The binder, a nanobody, starts out covering a surface of loops and helices on peptide deformylase from Chloroflexota, where prolines lie among polar and charged side chains. All structures and changes in binding described here come from computation, not experiment.

Target sequence: MSIVPLTELGNPLLRQPSTPFSDPTSPEVARVLANMRDTLHAYRAQTGYGRAISAPQIGVLKRLIYIDTADTTLELVNPRFERWSRDEDERYESCFSFPGMWGLVQRPLSVVVVGWTSQGVEQRIEASGSLARIIQHEMDHLDGFVWLDRNPDLHSLCTTGEYEKRYTSR

Starting binder: EVQLVESGGGVVQPGGSLRLSCAASGFTISRYITYWYRQAAGIERELIATINSFGFTNYVDSVKGRFTISRDNSENTMYLQMNSLRAEDTGLYYCARFEGRYRGLLYWGQGTLVTVSS

Folding the sequences together gives this model.
């Protein structure tokens, strides 16, 4: 079974910066990526949420992100930011390392990230909108941060149920 | 004022050991994620080890098993114990701390030189 228990907020491991892999094409990368993918897909099947996952969320303190949305599937091994915009916005985020909570998060509107695939192909991704926000959310995990650390107003915090009432009207 | 001062560098033969110190002032070292970086001549600084506010540690593969990061909260000091030193460990060693979580900036010390020579 390649589904792995999630590392939840409160576990000190989630607050530890991750280190790079020495080789993006190694069997270690392949194993971790498979576990991340299967864990994300299982969570989405159960909850309807989940668009990305980082290696620390399955207890692996290495720099690896997997993104799987309707429009985009990406593997980012050893990612780093090359650039980010000065303009920012605030959007609601949630995280399956502490499910059931949403809040506003202020982030740059666009970023450029560089990293590798598990096949050793270097990638340069120019991202804006939802993808930029997802990438930044996952990159924070690699540095020991969660979205709550970037919340500008604690009054914006809400449960998933209350979030859905305002943004998914019946 | 936030300051970080490294010490303990020197010349050592391959296989030898050194202990580096990073004395912090202007902040409580145990409340922050802190780092050891090193820089060989002509190369960008590279991360080698971290310790978080809970005391958890992480290492890059090239030093794992040979280097140990630790801290003494009563002395507000972080340490790097370096064993089984190799020629490729030669460089200027820095300790660092983030400048607030929104900017991701690091406060740096001045560095301490480690030379591993045969």
């Amino acid at each position: 079974m390649s589904i792995v228990p999630l590392t939840e907020l409160g576990n000190p491991l989630l607050r530890q910066p991750s280190t790079p892999f020495s080789d993006p094409t190694s069997p270690e990368v392949a194993r971790v990526l498979a576990n991340m993918r299967d864990t994300l897909h299982a969570y989405r099947a159960q909850t309807g949420y989940g668009r990305a996952i980082s290696a620390p969320q399955i207890g692996v303190l290495k720099r690896l992100i997997y993104i799987d949305t309707a429009d985009t599937t990406l593997e980012l091994v050893n990612p780093r930011f090359e650039r980010w915009s000065r303009d920012e916005d605030e959007r609601y985020e949630s995280c399956f390392s502490f499910p059931g909570m949403w809040g506003l998060v202020q982030r740059p509107l666009s970023v450029v990230v560089v990293g590798w695939t598990s096949q050793g192909v270097e990638q340069r991704i120019e991202a804006s909108g939802s993808l930029a926000r997802i990438i930044q959310h996952e990159m924070d995990h690699l540095d020991g941060f969660v979205w709550l650390d970037r919340n500008p107003d604690l009054h914006s915090l809400c449960t998933t149920g209350e979030y859905e009432k305002r943004y998914t009207s019946r | 004022e936030v300051q970080l001062v490294e010490s303990g560098g020197g010349v050592v033969q391959p296989g030898g050991s050194l202990r580096l110190s990073c004395a912090a002032s202007g902040f409580t070292i145990s409340r922050y994620i802190t780092y050891w970086y090193r820089q060989a001549a002509g190369i960008e600084r590279e991360l080698i080890a971290t310790i978080n506010s809970f005391g958890f540690t992480n290492y890059v593969d090239s030093v794992k098993g040979r280097f140990t990061i630790s801290r003494d909260n009563s002395e507000n000091t972080m340490y790097l114990q370096m064993n089984s030193l190799r020629a490729e460990d030669t460089g200027l060693y820095y300790c660092a701390r983030f400048e607030g979580r929104y900017r991701g900036l690091l406060y740096w010390g001045q560095g301490t030189l480690v030379t591993v020579s045969s």

Numbering runs sequentially along each chain, not by an antibody scheme. Every swap is made in the binder, on the running best.

## Variant 1

Does Y35->N + N58->Q change the binder's hold? Yes, it is predicted to loosen, so the start remains the running best. In CDR1, Y35 rests on target P17. In CDR2, N58 hydrogen-bonds to the backbone of target P17 and L61. The variant cannot be placed reliably, perhaps because a ring is lost or because glutamine reaches too far.

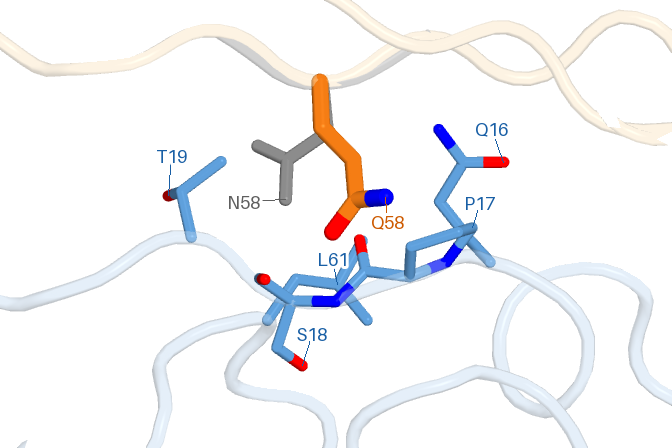
N58->Q overlaid on the earlier pose near target P17, T19 and L61, with the old side chain gray, the new orange and target residues blue. Each close-up shows one of several predicted models, with close polar atoms joined by dashes; only those that persist from model to model count as bonds in the text.

## Variant 2

Is N52->G + Y59->H better than the running best? No, it is modelled as a poorer binder, with no dependable placement. Binder N52, in CDR2, hydrogen-bonds to target Q16 and the backbone of P12 and R15, and glycine has no side chain to do this. Binder Y59 only grazes target T19, making N52->G the likelier cause.

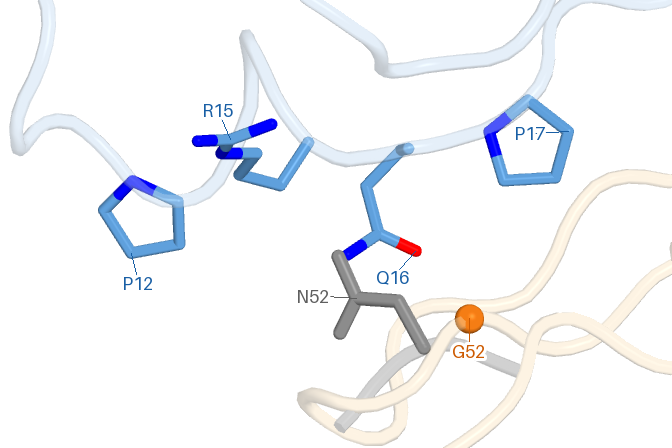
N52->G beside target P12, R15 and Q16.

## Variant 3

Does N58->F + R101->K reduce the hold? Yes, the predicted hold is reduced, and the pose becomes uncertain. Phenylalanine lacks N58's hydrogen-bonding amide. Binder R101, in CDR3, bonds to target R150 through its own backbone, which lysine could also do, so suspicion falls on position 58.

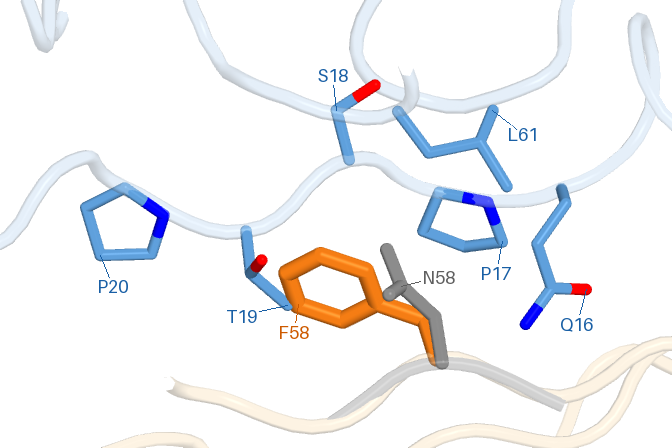
N58->F overlaid on the earlier pose near target P17, T19 and L61.

## Variant 4

Does F56->Y + F98->D improve affinity? Yes, predicted affinity rises greatly, and this becomes the running best. The ring at CDR2 position 56 moves from target P12 and L13 to R15 and Q16. In CDR3, F98 lies against target F145, whereas D98 has no lasting contact.

The whole binder shifts. Its F54 takes over target F145, I33 moves from target P17 to D143, and N52 bonds to the backbone of D143, while T50 loses its bonds to target Q16. The new seating may explain the gain, but neither swap can be credited alone.

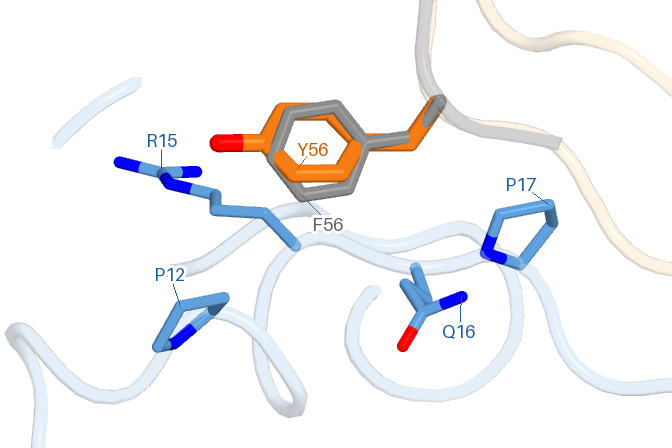
F56->Y near target R15 and Q16, with the old binder overlaid on the new pose.

## Variant 5

How does I33->W + R103->W compare with the running best? It is expected to underperform badly. Binder I33, in CDR1, sits against target D143 and F145, and R103, in CDR3, pairs backbones with target F81. No clear pose emerges, possibly because one or both tryptophans are too bulky.

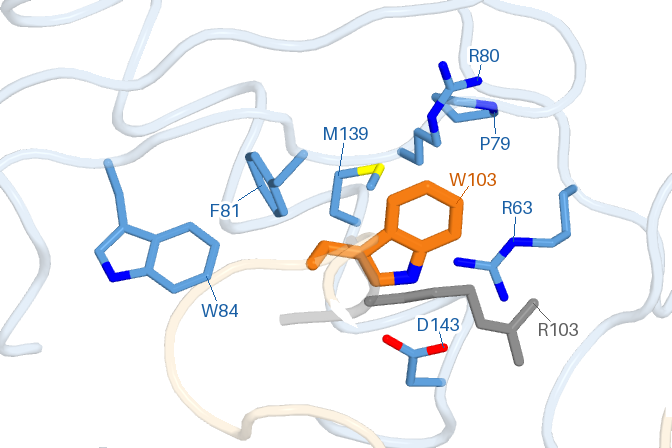
R103->W overlaid on the earlier pose near target R63, R80 and F81.

## Variant 6

Does N58->F alone change the hold? Yes, the modelled hold is far weaker, with no settled pose. Binder N58 now bonds to the backbone of target P17 and nestles against P17 and T19. This single swap shows that the position matters, probably because a large ring can neither make that bond nor fit as asparagine does.

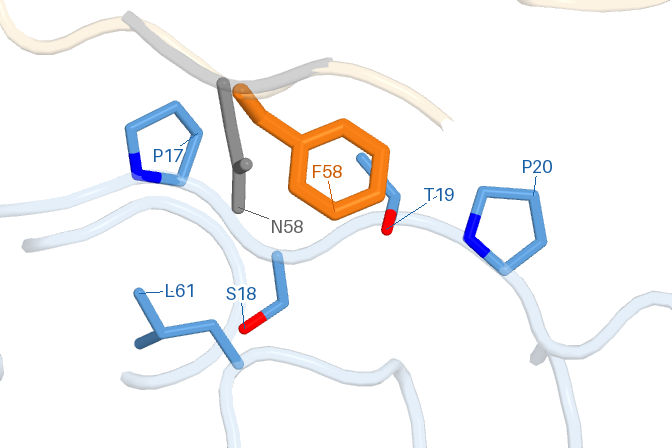
N58->F overlaid on the earlier pose near target P17, T19 and P20.

## Variant 7

Does S53->N + N58->P make a better binder? No, it is predicted to be much poorer, and its placement is unresolved. Binder S53, in CDR2, merely brushes target F145. Proline removes N58's amide and restricts the backbone, either of which could disturb the contact with target P17.

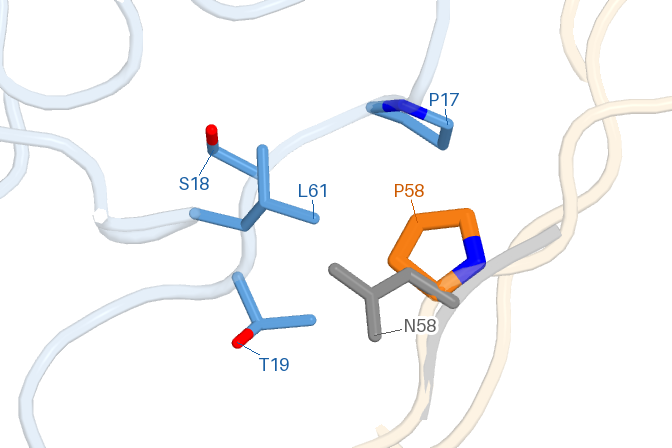
N58->P overlaid on the earlier pose near target P17 and T19.

## Variant 8

Does S53->V weaken the hold? No, the computed hold becomes firmer, and the swap is carried forward. Valine packs against target F145 where serine hardly reaches, and a nonpolar branch plausibly suits that ring better than a hydroxyl. Binder N52, F54 and R101 also gain packing against target P17, G144 and R150, respectively.

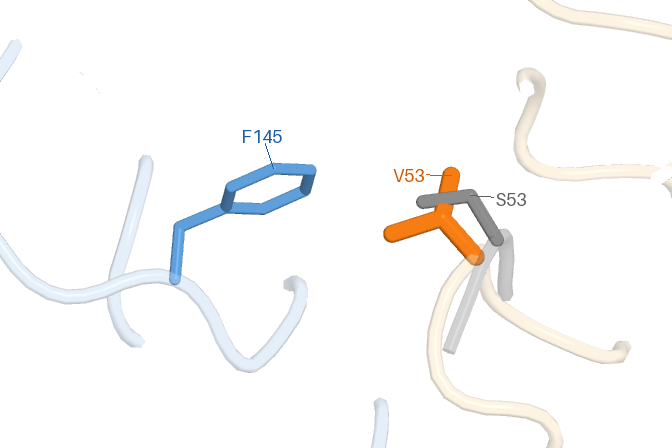
S53->V beside target F145.

## Variant 9

Does Y56->E + N58->S raise affinity? No, predicted affinity drops sharply, and no trustworthy pose remains. Glutamate might attract target R15, but it gives up the ring that covers R15 and Q16. Serine may be too short to reproduce N58's bond to target P17.

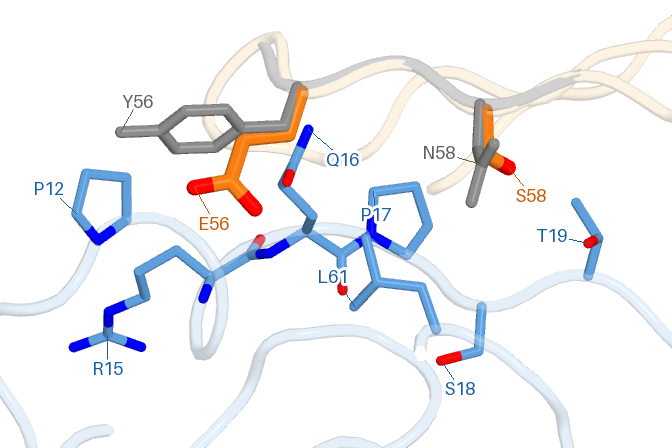
Y56->E + N58->S overlaid on the earlier pose near target R15, Q16 and P17.

## Variant 10

How does N58->Y + R101->L fare? It is expected to fall far behind, with its position on the target unclear. Binder R101 now forms a salt bridge with target E88, bonds to the backbone of Q106 and leans on R150, despite the positive charges of R107 and R150. Leucine can make neither polar link, and tyrosine again puts a ring at 58, so both swaps may hurt.

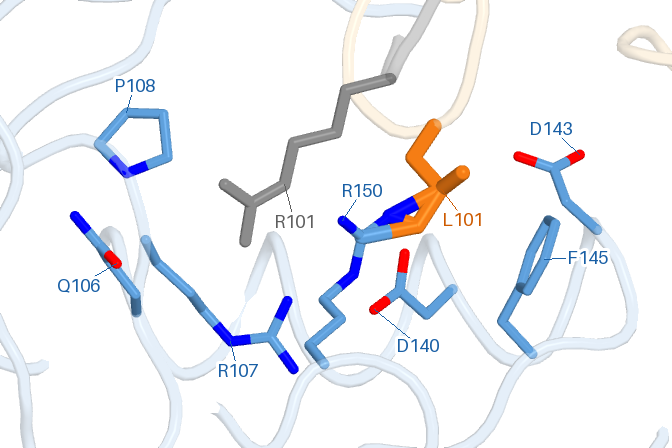
R101->L near target Q106, R107 and R150.

## Variant 11

Does F54->E + R101->Y alter the hold? Yes, the binder is predicted to lose much of it. Its CDR2 residue F54 covers target R15, G144 and F145, whereas E54 meets P12 in a shifted pose. Binder Y101 bonds to target R107 and Q136 and touches D140 and R150, but this apparently cannot offset losing the ring at 54 and the salt bridge to target E88.

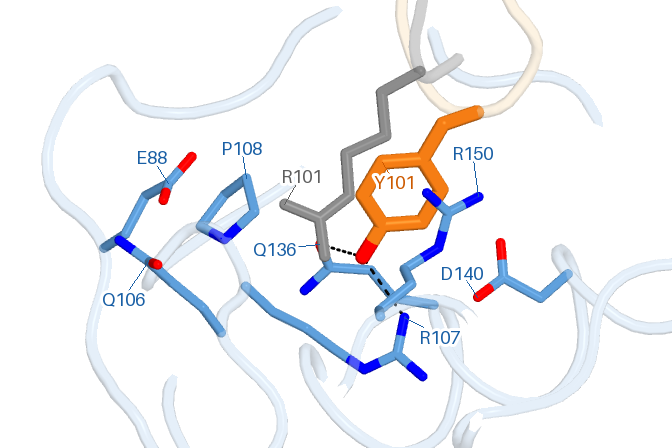
R101->Y near target E88, R107, Q136 and R150.

## Variant 12

Is N52->Q + Y102->F the better binder? No, it is modelled as far poorer and cannot be positioned with certainty. Binder N52 bridges the backbones of target R15 and D143, a spacing glutamine may overshoot. In CDR3, Y102 lies among target F81, W84 and P108 and hydrogen-bonds to Q136. Phenylalanine keeps the ring but lacks the hydroxyl.

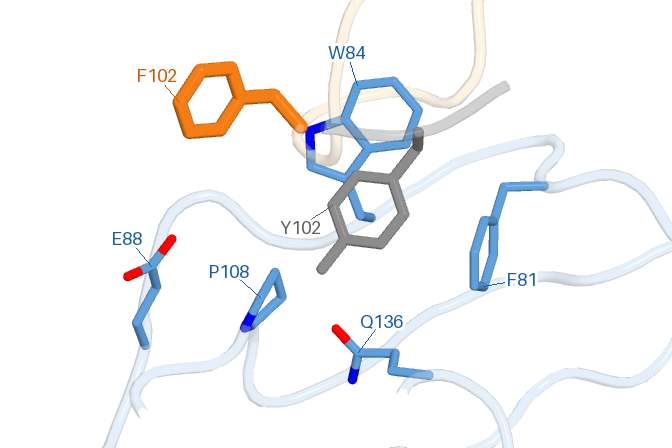
Y102->F overlaid on the earlier pose near target F81, W84, P108 and Q136.

## Variant 13

Does F54->L + G104->N reduce the hold? Yes, the predicted hold falls steeply. Binder G104, in CDR3, only skims target R80 and F81, while N104 bonds to the backbone of F81 and touches W84. However, the pose shifts and L54 keeps none of F54's contacts, suggesting that being nonpolar is not enough there.

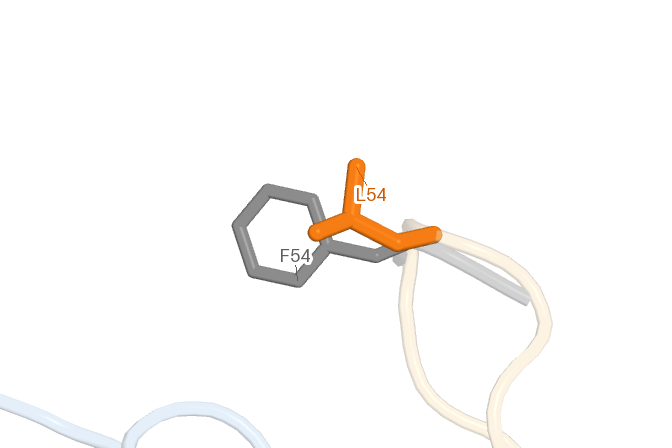
F54->L, with the old binder overlaid on the new pose.

## Variant 14

Does N52->I + G104->K improve affinity? No, computed affinity drops a long way, leaving no convincing pose. Isoleucine cannot make N52's bonds to the target backbone, and lysine adds bulk and positive charge near target R80. Either could be responsible.

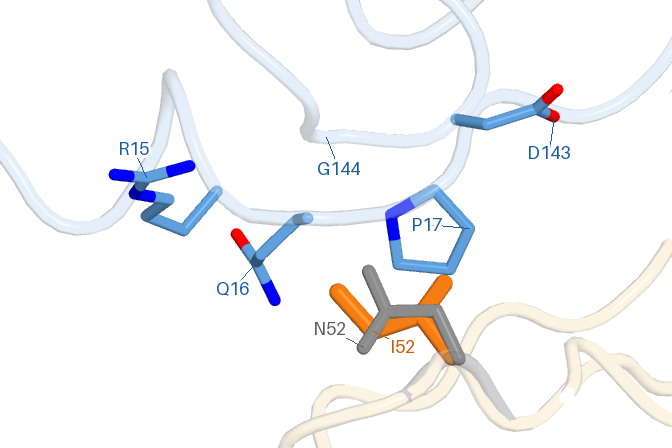
N52->I overlaid on the earlier pose near target R15, P17 and D143.

## Variant 15

How does F54->G + L105->V measure up? It is expected to trail the running best by far. Glycine removes the ring that meets target F145, and shortening CDR3's L105 loses its contact with target W84. The binder shifts and neither new residue finds a stable partner, so lost packing is a likely explanation.

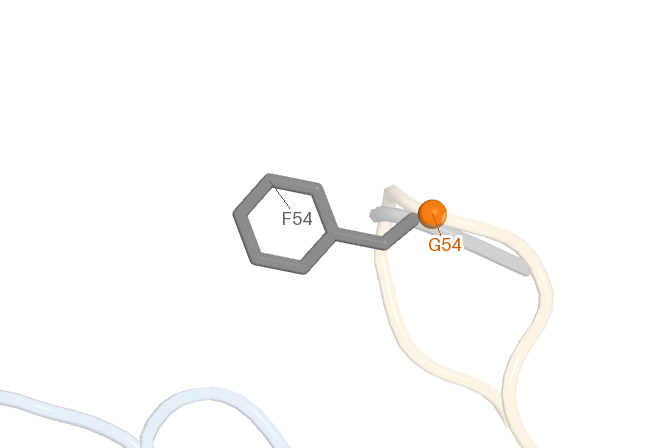
F54->G, with the old binder overlaid on the new pose.

## Variant 16

With T57->S + R103->Y, does the binder hold on differently? Yes, it is predicted to hold better, and both swaps are kept. CDR2 position 57 scarcely meets the target either way. Binder R103 presses against the like-charged target R63, whereas Y103 lies against R63 and R80 and pairs backbones with F81. Binder R101 also trades packing on target R150 for a backbone bond to it and contact with W84. Relief of repulsion plausibly helps, though the swaps are not tested separately.

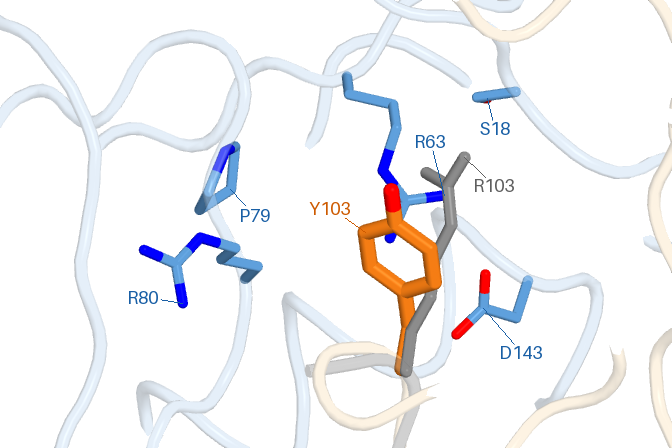
R103->Y beside target R63 and R80.

## The overall best

Variant 16 is the overall best, predicted to bind far better than the start. It carries S53->V + F56->Y + T57->S + F98->D + R103->Y.

Final binder: EVQLVESGGGVVQPGGSLRLSCAASGFTISRYITYWYRQAAGIERELIATINVFGYSNYVDSVKGRFTISRDNSENTMYLQMNSLRAEDTGLYYCARDEGRYYGLLYWGQGTLVTVSS

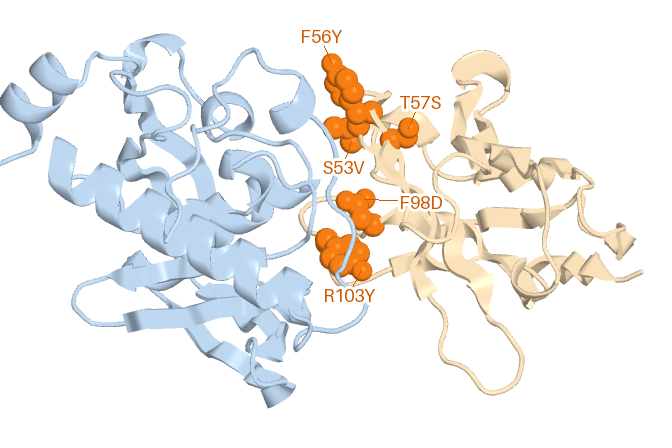
The final complex, with the target pale blue, the binder pale orange and side chains that differ from the start as orange spheres.

## What this target wants

In CDR2, the predictions favor asparagines at 52 and 58, bonding to the backbone of target R15, D143 and P17. Around them, they favor a small nonpolar residue at 53 and phenylalanine at 54 against target F145, with tyrosine at 56 over target R15 and Q16.

In CDR3, they favor arginine at 101 for target E88, tyrosine at 102 for target W84 and Q136, tyrosine at 103 beside target R63 and R80, and leucine at 105 on target W84.

They argue against replacing either asparagine, removing the rings at 54 or 56, or placing tryptophans at 33 and 103 together. Only S53->V and N58->F are tested alone, so the other preferences are inferences from paired swaps and modelled contacts.